# Nanobody substitutions against YlbF/YmcA

The target was the Bacillota protein annotated as control of competence regulator ComK, YlbF/YmcA.

Target sequence: MDINKKALELANSIKSSDEFKLMKKSKSQLDKNKNLKRQLDNYIDKKNKLYSNNRIEDASSKLVELNKEYQEFFNLPLVSSYMKSTRDFNNLMEKVYKSIEKELLK

Starting nanobody, numbered sequentially along the chain: QVQLQESGGGLVQTGGSLRLSCKASGRTFGIGHMAWSRQAPGKQREFVASINLIFGSTYYSGSVKGRFTVSRDNAKETVYLQMNDLKPEDSAVYYCAASFRYGPFLTLEEFDYWGRGTQVTVSS

All structures and binding effects described here were computed, not measured.

## P104Y

Binder Pro104, in CDR3, rested against target Tyr82, Met83 and Thr86. With tyrosine there, the mutant ranked level with its parent, the running best, and was not kept. The ring reached target Lys27, Leu40, Ile44 and Tyr82, while binder Ile54 lost its contacts, so gains and losses may have cancelled.

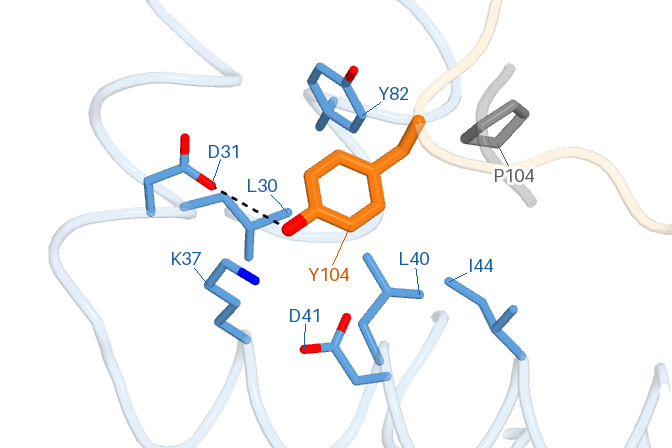
P104Y near target Leu40, Ile44 and Tyr82, with the old side chain gray, the new one orange and target residues blue. In every panel, a dashed line is a polar contact in that particular model; the text follows the consensus of the predictions, so the two can differ.

## F100W

Phe100 in CDR3 only grazed target Tyr97. Tryptophan left the prediction essentially unchanged, and the parent stayed. The larger ring lay against Tyr97, but that extra contact apparently added little.

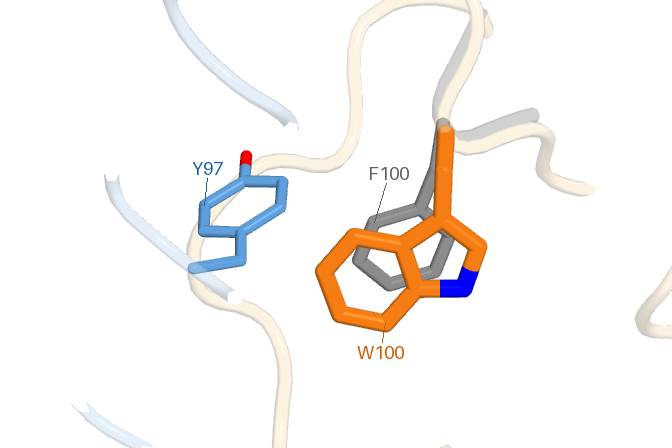
F100W beside target Tyr97.

## Y102F

Binder Tyr102 lay against target Phe89, Asn90 and Met93, and its backbone hydrogen-bonded to Asn90. The phenylalanine mutant tied with the parent and was set aside. All these contacts survived, suggesting that the hydroxyl was dispensable.

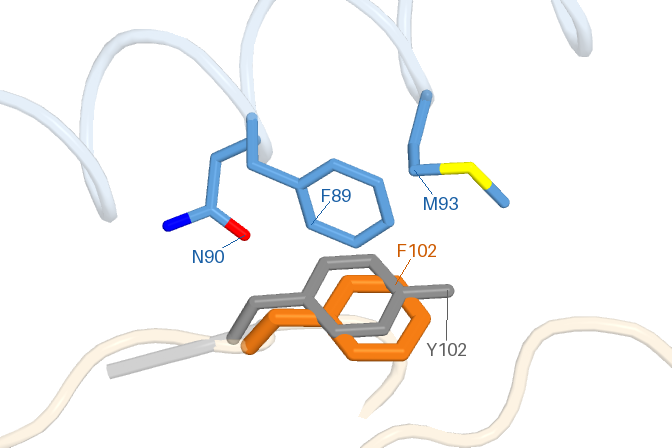
Y102F with target Phe89, Asn90 and Met93.

## G30Y

Gly30 in CDR1 brushed target Tyr97. Tyrosine came out behind in the prediction and was dropped. The mutant could not be placed reliably, so the cause was uncertain; the loop may have needed glycine's small size or flexibility.

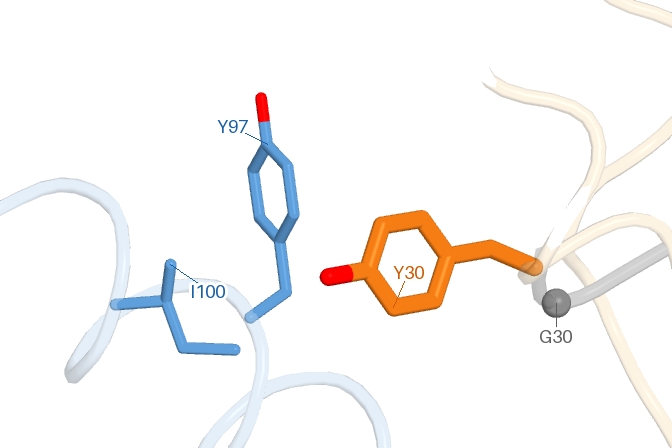
G30Y near target Tyr97 and Ile100.

## F105L

Binder Phe105 contacted target Leu40, Tyr43, Phe74 and Met83, with a backbone hydrogen bond to Lys47. Leucine ranked about the same and was not adopted. It only skimmed target Ile44, but new backbone hydrogen bonds, from binder Phe55 to target Lys27 and binder Gly62 to target Asp45, may have compensated.

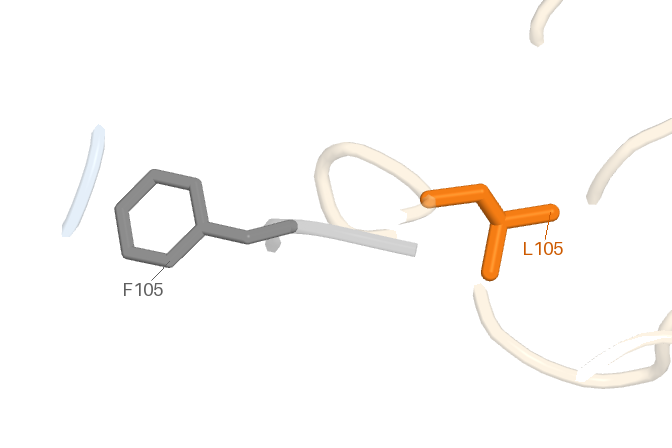
F105L, with the old binder laid onto the new pose and no target residue close enough to draw.

## T107P

Thr107 in CDR3 sat against target Lys47 and Asn48. The proline mutant underperformed badly in silico and was discarded. No dependable pose emerged. Proline restricts the backbone and lacks an amide hydrogen, which may have disrupted this stretch of loop.

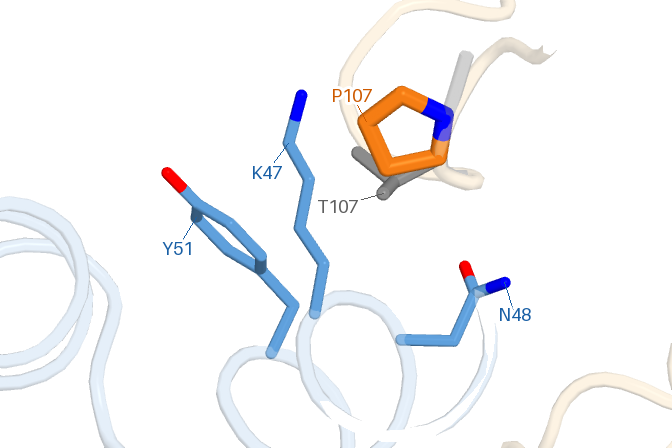
T107P laid onto the parent's pose, near target Lys47, Asn48 and Tyr51.

## Y59A

Tyr59 in CDR2 leaned on target Ile44. Trimming it to alanine made no real difference to the ranking, so tyrosine stayed. Alanine made only faint contact with target Asp41 and Ile44, implying that the ring contributed little.

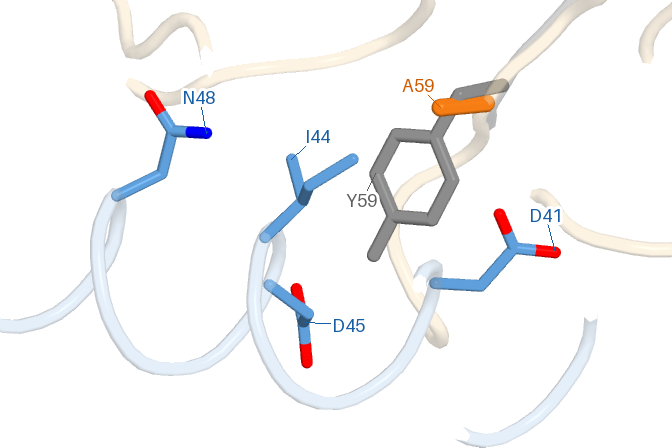
Y59A facing target Asp41, Ile44, Asp45 and Asn48.

## I54L

Ile54 in CDR2 touched target Phe20 and Phe89. With leucine, the modelled interface improved, and this mutant became the parent. Leucine retained only Phe20, while binder Thr107 gained target Ile44 and binder Glu109 formed a salt bridge with target Lys47. Moving the side-chain branch may have let the nanobody settle better elsewhere.

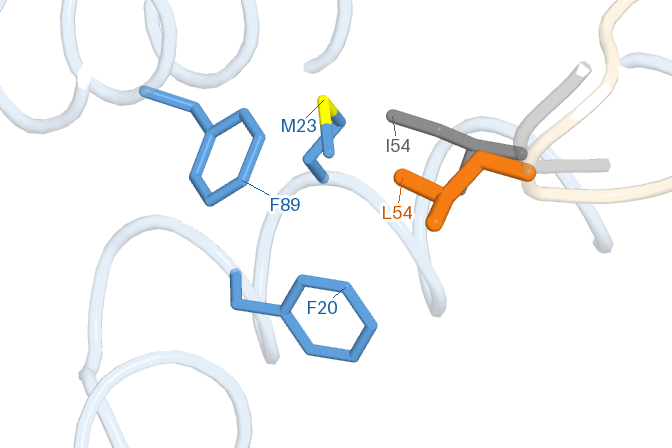
I54L with target Phe20, Met23 and Phe89.

## T107G

Binder Thr107 now met target Ile44, Lys47 and Asn48. Glycine came out ahead in the prediction and was carried forward alongside I54L. It hardly reached Lys47 and Asn48, and binder Leu54 lost target Phe20, but the backbone of binder Phe105 gained a hydrogen bond to Lys47. Given the proline result, backbone freedom probably mattered more here than side-chain contact.

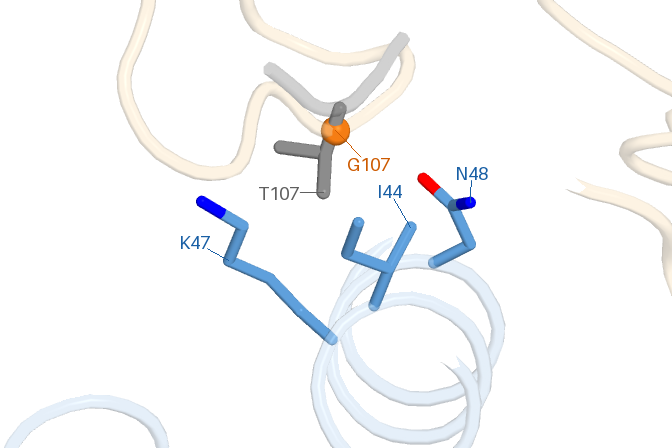
T107G near target Ile44, Lys47 and Asn48.

## G103E

Gly103 in CDR3 lightly touched target Thr86 and Asn90. Glutamate ranked worse and was rejected. It was no better engaged than glycine, and although binder Leu54 regained target Phe20, binder Tyr102 lost target Met93. A charged side chain without a partner may have unsettled the loop.

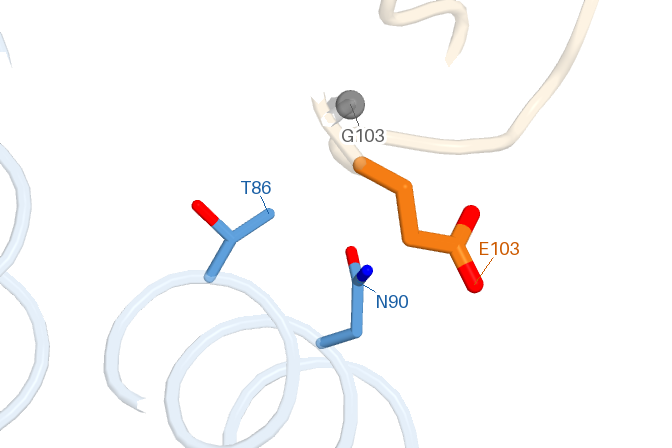
G103E beside target Thr86 and Asn90.

## P104S

Binder Pro104 still rested against target Tyr82, Met83 and Thr86. Serine finished even with the parent, which was retained. It preserved the Tyr82 and Met83 contacts and hydrogen-bonded to Thr86, so proline's rigidity did not appear essential.

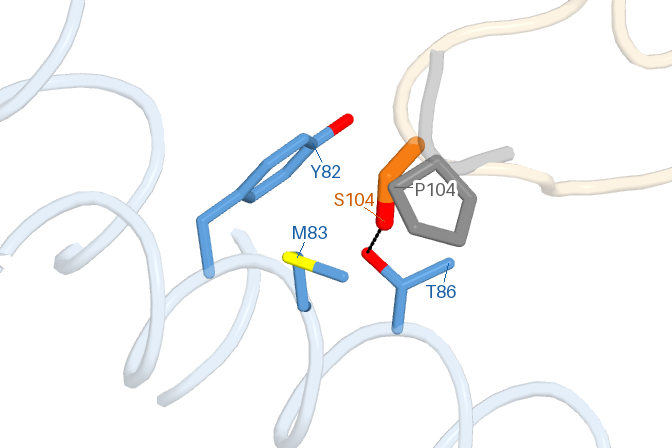
P104S with target Tyr82, Met83 and Thr86.

## R101W

Arg101 in CDR3 had no consistent contact with the target. The tryptophan mutant outperformed the parent by a wide margin in silico and replaced it, retaining I54L and T107G.

The indole lay against target Met83, Thr86 and Arg87, and the nanobody repositioned. Binder Arg27 gained a salt bridge to target Glu94 and contact with Tyr97, and binder Phe29 met target Met93, while contacts with target Lys24, Asp31 and Ser52 were lost. A broad ring probably suited this helix face better than a positive charge near Arg87, though the new pose may also have contributed.

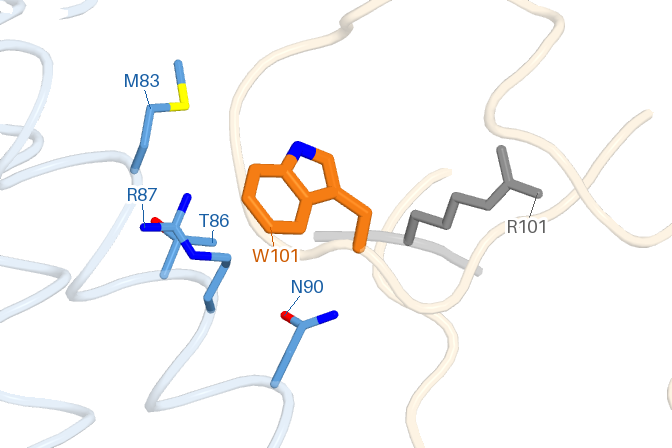
R101W with target Met83, Thr86, Arg87 and Asn90.

## Y59R

In this parent, binder Tyr59 contacted target Asp41 and Ile44, hydrogen-bonding to Asp45 and the Asp41 backbone. Arginine neither gained nor lost ground in the prediction and was not kept. It held the Asp41 and Ile44 contacts and formed salt bridges with both aspartates, apparently an even trade for the hydrogen bonds.

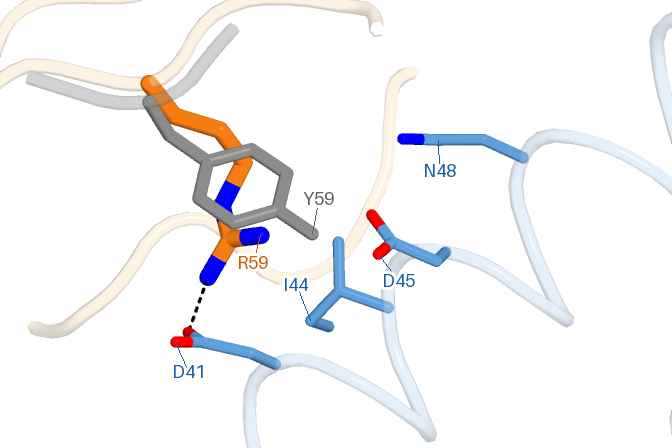
Y59R facing target Asp41, Ile44, Asp45 and Asn48.

## E109G

Glu109 in CDR3 lay against target Lys47 and Tyr51 and formed a salt bridge with the lysine. The modelled interface deteriorated with glycine, so glutamate stayed. Glycine had no lasting contact, and losing both the charge pair and the packing likely explained the decline.

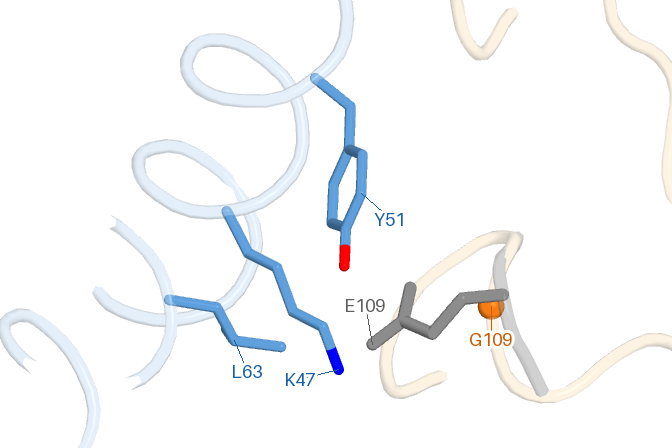
E109G near target Lys47, Tyr51 and Leu63.

## E109R

This substitution reversed the charge of binder Glu109, the partner of target Lys47 and neighbour of Tyr51. It ranked far worse and was dropped. Arginine retained only Tyr51, and although binder Glu110 took over the Lys47 salt bridge, binder contacts with target Asp45, Asn54 and Met83 were lost. Repulsion from Lys47 could explain why reversing the charge cost more than removing it.

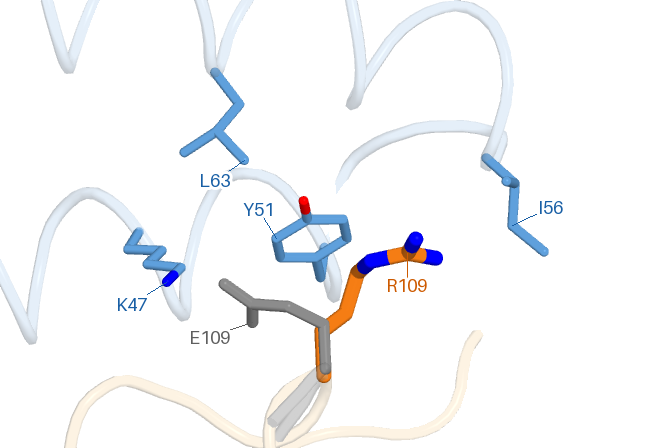
E109R near target Lys47, Tyr51, Ile56 and Leu63.

## L54W

Binder Leu54 touched target Phe20. Tryptophan came out far behind in the prediction and was discarded. It reached both Phe20 and Phe89, but binder Arg27 lost its salt bridge to target Glu94, and the hydrogen bond from binder Tyr59 to target Asp45 moved to that residue's backbone. The bulky ring may have strained the fit elsewhere.

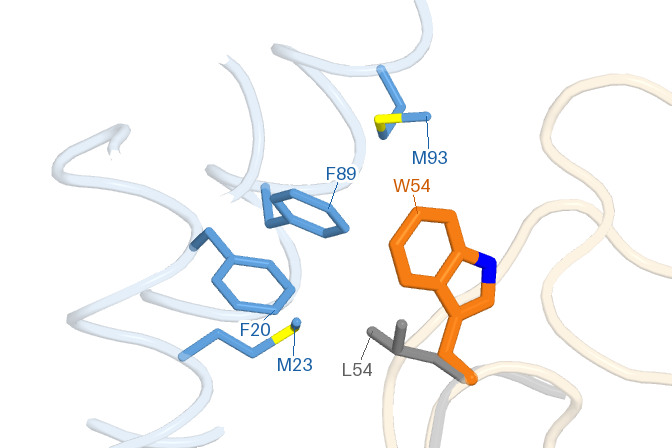
L54W with target Phe20, Met23, Phe89 and Met93.

## P104L

Binder Pro104 now sat against target Leu40, Tyr82 and Met83. The leucine mutant underperformed sharply in silico and was not kept. Leucine contacted target Leu40, Phe74 and Met83, and the nanobody moved, separating binder Arg27 from target Glu94 and binder Gln44 from target Ser52 and Asn54. Size alone was an unlikely cause, since tyrosine had been tolerated. Tyrosine and serine were tried before R101W, however, and the newer pose may have been less forgiving.

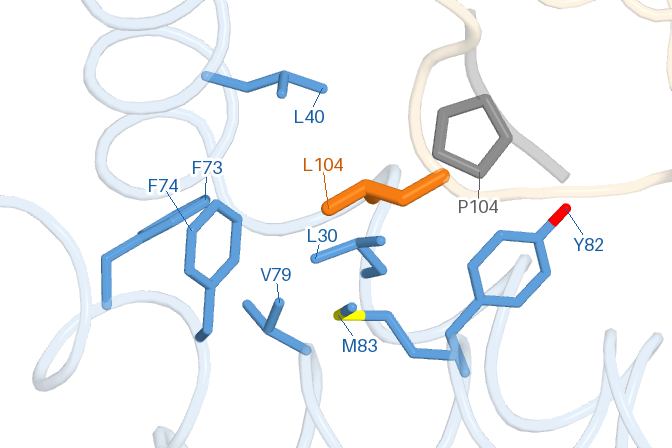
P104L among target Leu40, Phe74, Tyr82 and Met83.

## The final design

The best design combined I54L, T107G and R101W. It ranked far better than the starting nanobody, and its interface was predicted with confidence.

Final sequence: QVQLQESGGGLVQTGGSLRLSCKASGRTFGIGHMAWSRQAPGKQREFVASINLLFGSTYYSGSVKGRFTVSRDNAKETVYLQMNDLKPEDSAVYYCAASFWYGPFLGLEEFDYWGRGTQVTVSS

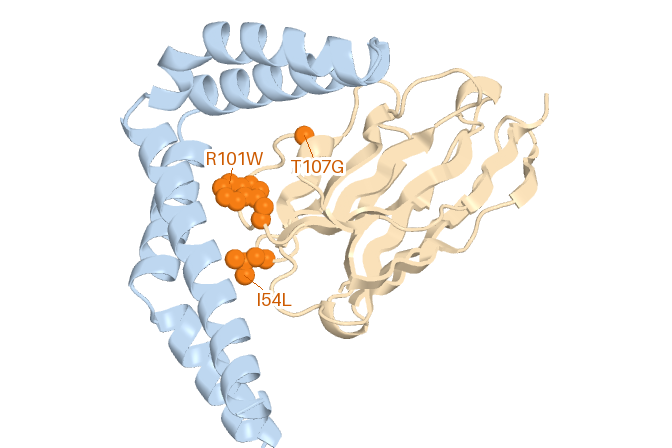
The final complex, with the target pale blue, the binder pale orange and the substituted side chains as orange spheres.

## What the predictions favored

The predictions favored aromatic CDR3 side chains along the target helix from Met83 to Met93: tryptophan at binder position 101 against Met83, Thr86 and Arg87, and tyrosine or phenylalanine at 102 against Phe89 and Met93. Binder Arg27 and Phe29 extended this surface to target Glu94 and Tyr97, though neither was varied.

Near target Lys47 and Tyr51, they favored glutamate at binder position 109 and flexible glycine at 107. Target Phe20 was best served by a medium-sized leucine at binder position 54. Binder positions 59, 100 and 105 tolerated the substitutions tried, and extra contact or salt bridges did not by themselves raise predicted binding.

The models argued against proline at binder position 107, glycine or especially arginine at 109, tryptophan at 54, and leucine at 104 alongside Trp101. They also favored keeping binder Gly30 and Gly103 over tyrosine and glutamate, respectively.